Side-chain chemistry at an antibody interface with a DUF7336 protein

A surface that mixes charges with exposed rings poses a double problem: a binder must cover the nonpolar patches while compensating polar groups for the water they lose. This site, on a DUF7336 domain-containing protein from Bacillota, set charged helical residues beside a proline and a strand bearing tyrosine.

Target sequence: MVAVFLLQHYYEVENLEETKIIGIYSTKEKAEVIIRKYQELPGFKLYPGGFYIDEYNLDEDNWTEGFINVG

Starting antibody Fv: VH: QVQLQQSGPRLVRPSQTLSLTCAISGDSVSRRGYLWSWIRQSPSRGLEWLGRTNFRSPLINYYAVSVKSRITVNPDTSRNQFTLQLNSVTPEDTALYYCAREDFPPEKGGGLGYWGQGTLVTVSS VL: QSALTQPASVSGSPGQSITISCTGTSSDVGRFHGVSWYQQHPDKAPKVLLYDVKPASSGVSSRFSGSKSGNTASLTISGLQAEDQADYHCSSYTSDFYWVFGGGTKLTVL

Predicted structure:
Amino acid sequence: MVAVFLLQHYYEVENLEETKIIGIYSTKEKAEVIIRKYQELPGFKLYPGGFYIDEYNLDEDNWTEGFINVG
Amino acid sequence: QVQLQQSGPRLVRPSQTLSLTCAISGDSVSRRGYLWSWIRQSPSRGLEWLGRTNFRSPLINYYAVSVKSRITVNPDTSRNQFTLQLNSVTPEDTALYYCAREDFPPEKGGGLGYWGQGTLVTVSS
Amino acid sequence: QSALTQPASVSGSPGQSITISCTGTSSDVGRFHGVSWYQQHPDKAPKVLLYDVKPASSGVSSRFSGSKSGNTASLTISGLQAEDQADYHCSSYTSDFYWVFGGGTKLTVL
């Protein structure tokens, strides 16, 4: 089973939310190296708490059921 | 207005596990963009950041090197709270423990913007 | 886990200005991310005053101001008042995703 690590950046200003996919990496440590680099870039350096790493298994579905509006 | 309310025992014996809870009111503990941490304060070491949890992405939870082998910070979304577990405590772990929210968006102030009231934990036999 | 360096104590008279320094490294205070400053009265939790040389909230008095140069940050309190007597802590978010604190400074208002 092969795991990959999705690196995203999220921020919210007023009512505007932005999420960027920065990259997909073979290890968590590689994603962390990228976070250290991106923390110094314009925009990202203002929101260092917005970096997220999520683990996924390759070729595995992650939304296996439908959805309904509840509300 | 966000409030952090701490609870947990004040006396723990050496070698046992110290467990503290931080309950959040006025906001959701799972709101994106915020990180939740534990800090402790003692006369010999001053303020010491211990670790954090992020309810959306637990893989970016980090712990201070000094406690990394013994600490866990656990989210509990259903109760809108998070907990500290510190295993194998010694008298060196006697301190005033605080929970806090990390604010990073510049528009929201930044730093450790909200703190719990503190819990003095004594580790002794 | 490097501690940031602060003077152990400072003092001043009502109405005067005082400055508290906080020295670290290029991996913490010297980074773009701001140093945060906290005021702590006896038996109270710390309260954030400044982040990145700016007030952390609209409730922070304009008498508190910050500056940073290289690896040293400073907190200046102008127009000292009796209620400013407290411990003051600096903190910085490091390049390795954790916070470090200074040793704290006890301010006495004479």

Residues were numbered sequentially along each chain, not by an antibody convention. Every structure and outcome here was computed, and none was measured. Each variant was made from, and compared with, the reference, meaning the best design up to that point.

Mutating light-chain arginine 31 to tyrosine and aspartate 96 to tryptophan was predicted to weaken binding. Arg31 had formed a salt bridge with target Glu40 and a hydrogen bond with target Gln39, while Asp96 had paired with target Arg36. The variant could not be placed reliably, but neutral rings could not have preserved either charge pair.

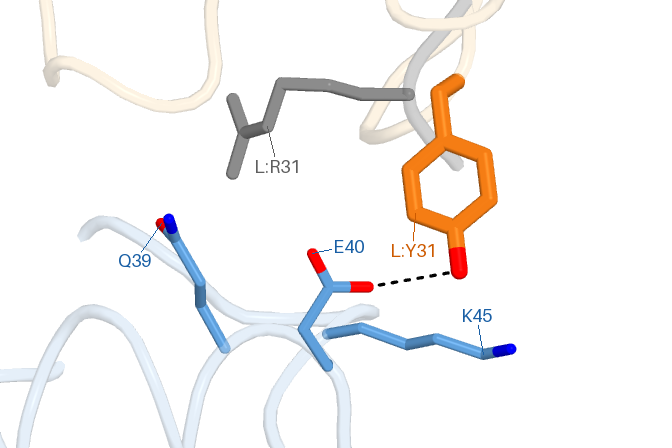
Light-chain arginine 31 to tyrosine (old side chain gray, new orange), with target Gln39, Glu40 and Lys45 (blue). In every panel, a dashed line is a polar contact in that particular model; the description keeps to bonds found in a majority of the models.

Changing heavy-chain arginine 56 to phenylalanine and light-chain phenylalanine 32 to glutamate impaired predicted binding. Arg56 had rested on target Tyr52 and paired with target Asp54, and Phe32 had lain against target Lys45 and Leu46. Without a dependable structure or separate tests, neither mutation could be blamed.

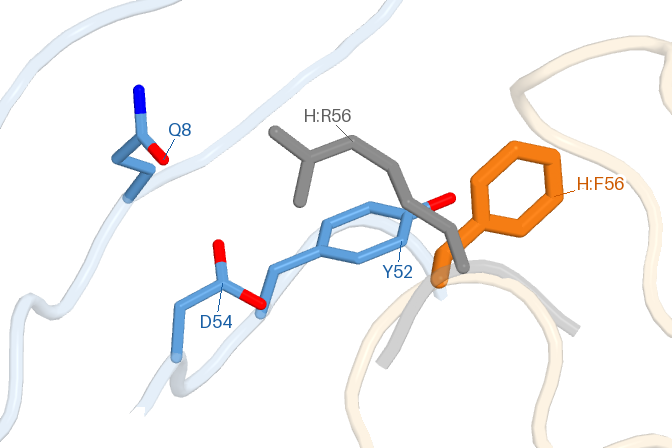
Heavy-chain arginine 56 to phenylalanine, with target Gln8, Tyr52 and Asp54.

The heavy-chain isoleucine 60 to serine variant showed better predicted binding and became the reference. Isoleucine had pressed against target Ile53, whereas serine only grazed that strand, and neighbouring heavy-chain Leu59 gained contact with target Asp54. The smaller side chain may have let the loop settle more comfortably.

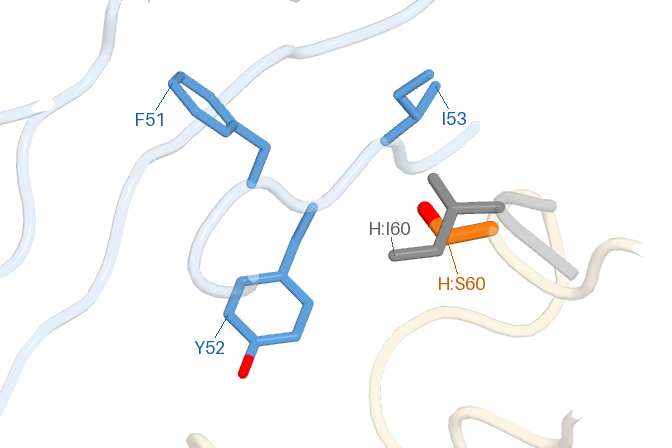
Heavy-chain isoleucine 60 to serine, with target Phe51, Tyr52 and Ile53.

The binder bearing heavy-chain asparagine 54 to leucine and light-chain phenylalanine 97 to tyrosine fell far below the reference in the predictions. Asn54 had touched target Tyr52, and Phe97 had covered target Glu32, Ile35 and Arg36. No trustworthy arrangement emerged. Either losing a polar amide or adding a hydroxyl against the helix could have been costly.

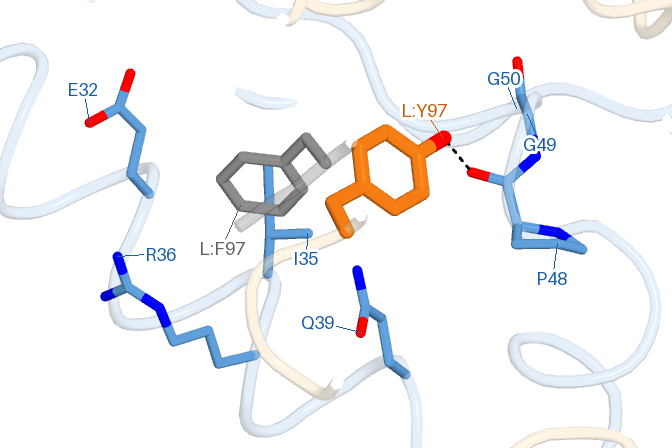
Light-chain phenylalanine 97 to tyrosine, with target Glu32, Ile35, Arg36 and Gln39.

With heavy-chain arginine 32 to lysine and serine 57 to aspartate, computed affinity dropped sharply. Arg32 had leaned on target Tyr10, while Ser57 had touched target Tyr52 and hydrogen-bonded to the target's Ile53 backbone. The new geometry was uncertain, but lysine lacked arginine's flat face, and aspartate may have brought negative charge too near target Asp54.

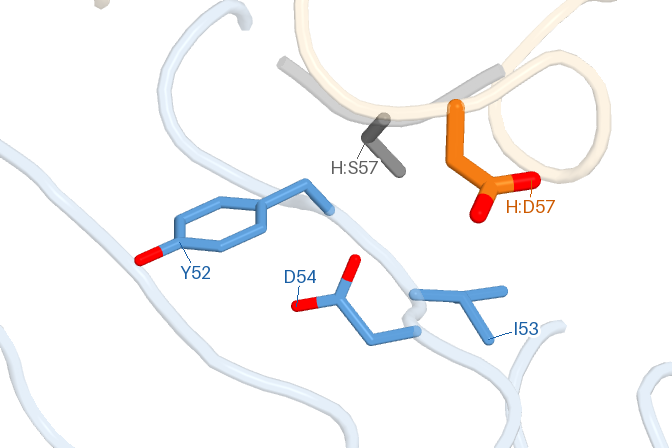
Heavy-chain serine 57 to aspartate, with target Tyr52, Ile53 and Asp54.

Heavy-chain serine 57 to glycine had little effect on predicted binding and was not kept. The hydrogen bond to target Ile53 disappeared, along with some packing elsewhere. Meanwhile, heavy-chain Leu35 reached target Gly49 and the light-chain Ser95 backbone bonded to target Gln39, perhaps offsetting those losses.

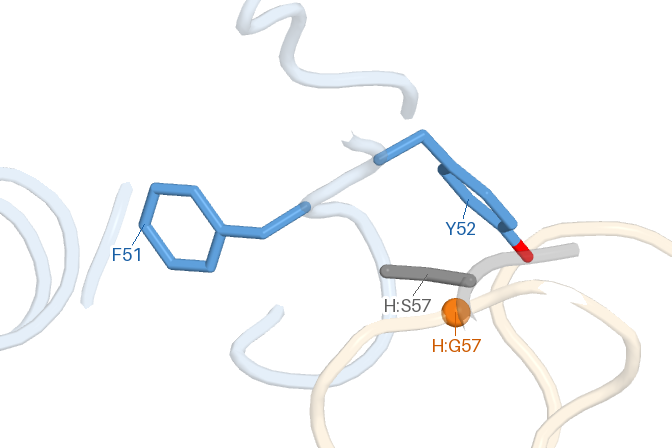
Heavy-chain serine 57 to glycine, with target Phe51 and Tyr52 and the old binder overlaid on the new pose.

Heavy-chain phenylalanine 104 to aspartate, combined with light-chain phenylalanine 97 to tyrosine, was predicted to weaken binding greatly. Phe104 had covered target Pro48 and Gly49, and Phe97 the helix around target Ile35. A carboxylate seemed poorly suited to the proline surface, but the complex was not modelled confidently and the tyrosine may also have contributed.

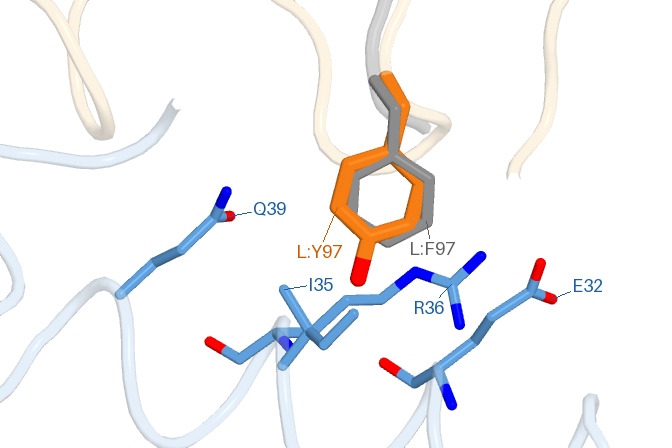
Light-chain phenylalanine 97 to tyrosine, overlaid on the earlier pose, with target Glu32, Ile35, Arg36 and Gln39.

Changing only heavy-chain phenylalanine 104 to leucine impaired modelled binding. Leucine's contacts could not be established. Since it was also nonpolar, the result suggested that target Pro48 and Gly49 preferred a broad, flat ring to a branched hydrocarbon.

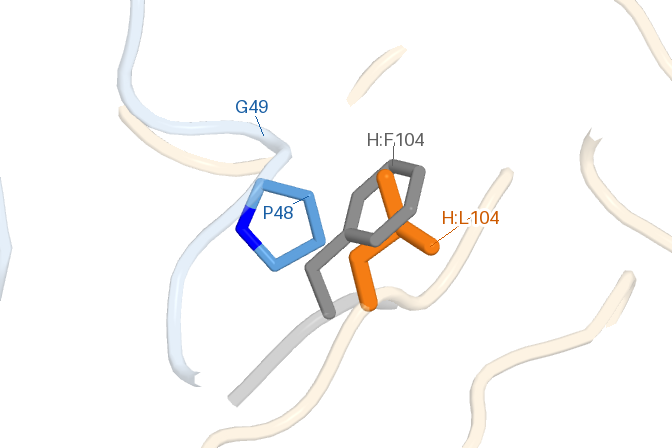
Heavy-chain phenylalanine 104 to leucine, with target Pro48 and Gly49.

The light-chain aspartate 96 to serine variant showed poorer predicted binding. Its placement was unresolved, but a neutral hydroxyl could not reproduce the salt bridge to target Arg36, making the missing charge a likely cause.

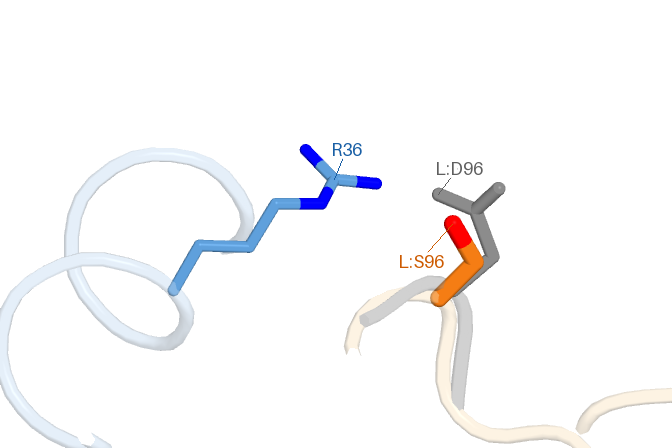
Light-chain aspartate 96 to serine, with target Arg36.

The binder bearing heavy-chain arginine 56 to tryptophan and light-chain phenylalanine 32 to glutamine was predicted to outperform the reference, and replaced it. Arg56, by then lacking its salt bridge, had rested on target Tyr52, and tryptophan kept that contact with a wider face. Phe32 had only brushed target Glu40 and Lys45, whereas glutamine hydrogen-bonded to that lysine. The light-chain Ser95 backbone also bonded to target Gln39. Either mutation, or both, could have supplied the gain.

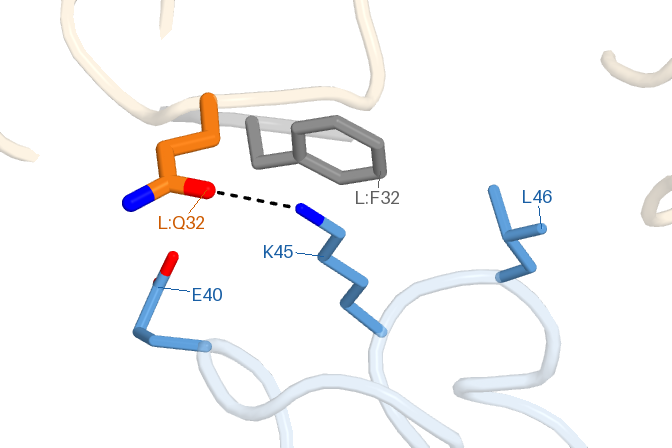
Light-chain phenylalanine 32 to glutamine, with target Glu40, Lys45 and Leu46.

With heavy-chain glycine 110 to tyrosine and light-chain glutamine 32 to glutamate, computed affinity increased, and both mutations were carried forward. Glycine had made no lasting contact, but tyrosine lay on target Pro48 and hydrogen-bonded to the backbone of target Lys45. Glutamate replaced glutamine's hydrogen bond with a salt bridge to the same lysine. Together, these apparently outweighed packing lost by light-chain His33 and Tyr93.

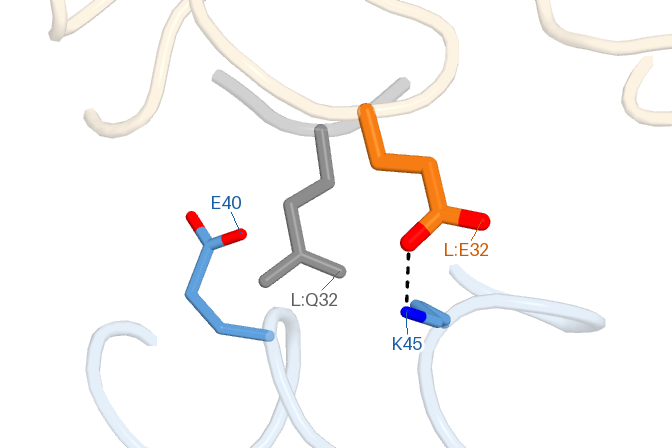
Light-chain glutamine 32 to glutamate, with target Glu40 and Lys45.

Heavy-chain asparagine 54 to aspartate and phenylalanine 104 to serine greatly weakened predicted binding. Position 54 only skimmed the target before and after. Ser104 hydrogen-bonded to the target's Leu46 backbone and touched target Tyr47, but no longer covered target Pro48 and Gly49, and heavy-chain Tyr110 lost its hydrogen bond. The new contacts seemed poor compensation, although the added charge may also have hurt.

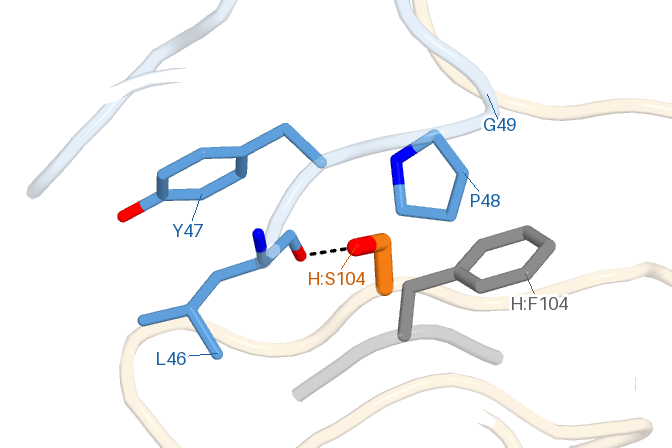
Heavy-chain phenylalanine 104 to serine, with target Leu46, Tyr47, Pro48 and Gly49.

Reverting heavy-chain tyrosine 110 to glycine was predicted to weaken binding. Its contacts with target Lys45 and Pro48 vanished, and light-chain Glu32 lost packing against that lysine, although light-chain His33 and Tyr93 regained contacts. This single mutation indicated that the tyrosine contributed in its own right.

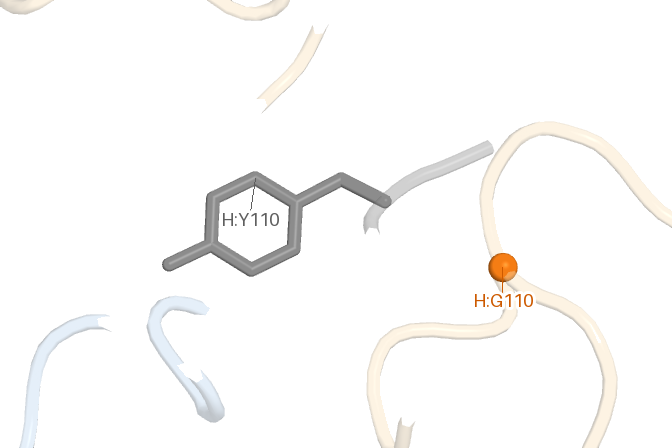
Heavy-chain tyrosine 110 to glycine, with the old binder overlaid on the new pose.

Changing heavy-chain arginine 32 to methionine and asparagine 54 to valine severely impaired modelled binding. Arg32 had lain against target Tyr10, while Asn54 had merely grazed target Gly49, Phe51 and Tyr52. No reliable structure resulted, and the old contacts alone did not explain so large a loss.

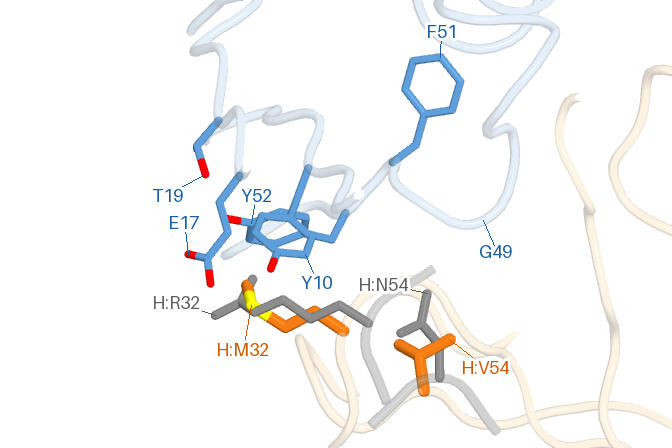
Heavy-chain arginine 32 to methionine and asparagine 54 to valine, with target Tyr10, Gly49, Phe51 and Tyr52.

The light-chain tyrosine 93 to histidine variant showed poorer predicted binding. Tyrosine had lightly touched target Gln39 and Pro48. Histidine made no persistent contact, and light-chain Phe97 lost its packing against target Gln39, so the larger ring may have helped support the loop.

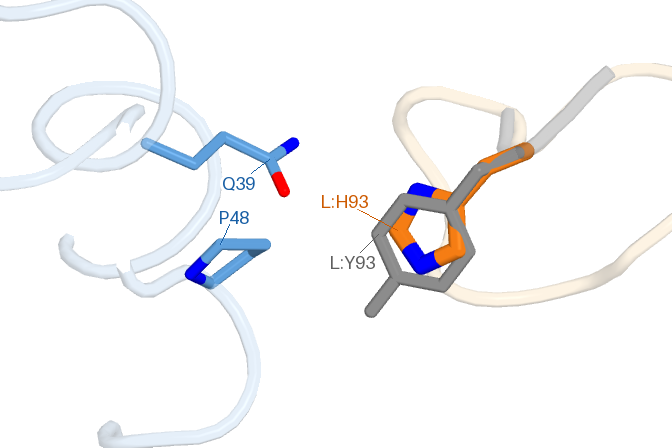
Light-chain tyrosine 93 to histidine, with target Gln39 and Pro48.

The best design overall differed from the start by heavy-chain Trp56, Ser60 and Tyr110 and light-chain Glu32. It was predicted to bind far better than the start, with moderate confidence in the modelled interface.

Final sequence: VH: QVQLQQSGPRLVRPSQTLSLTCAISGDSVSRRGYLWSWIRQSPSRGLEWLGRTNFWSPLSNYYAVSVKSRITVNPDTSRNQFTLQLNSVTPEDTALYYCAREDFPPEKGYGLGYWGQGTLVTVSS VL: QSALTQPASVSGSPGQSITISCTGTSSDVGREHGVSWYQQHPDKAPKVLLYDVKPASSGVSSRFSGSKSGNTASLTISGLQAEDQADYHCSSYTSDFYWVFGGGTKLTVL

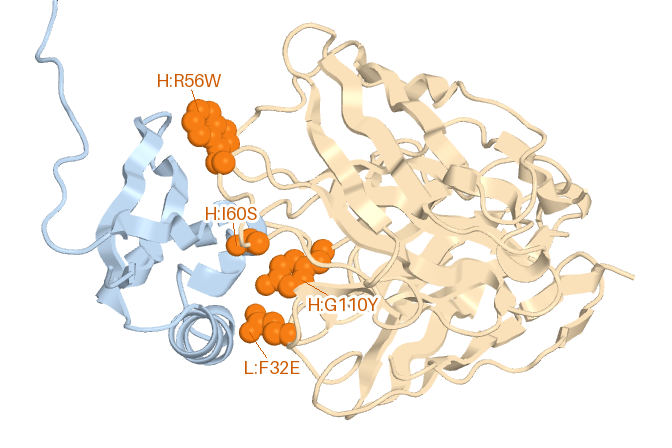
The final complex, with the target pale blue, the binder pale orange and side chains that differ from the start as orange spheres.

The predictions favored aromatic cover from heavy-chain Phe104 and Tyr110 over target Pro48, and from light-chain Phe97 along the helix around target Ile35. At target Tyr52, the preferred design used heavy-chain Trp56, with small residues at heavy-chain 57 and 60. It also retained heavy-chain Arg32 on target Tyr10, along with two heavy-chain contacts that were never varied: Leu59 against the strands and Tyr62 on target Glu32. Complementary charges completed the interface, with light-chain Arg31, Glu32 and Asp96 meeting target Glu40, Lys45 and Arg36, respectively.

The predictions disfavored removing the rings at heavy-chain 104 or 110, neutralizing light-chain Asp96, and placing histidine at light-chain 93. Replacements of heavy-chain Arg32 or Asn54, aspartate at heavy-chain 57 and tyrosine at light-chain 97 also warranted caution, though their large losses arose only in paired mutations.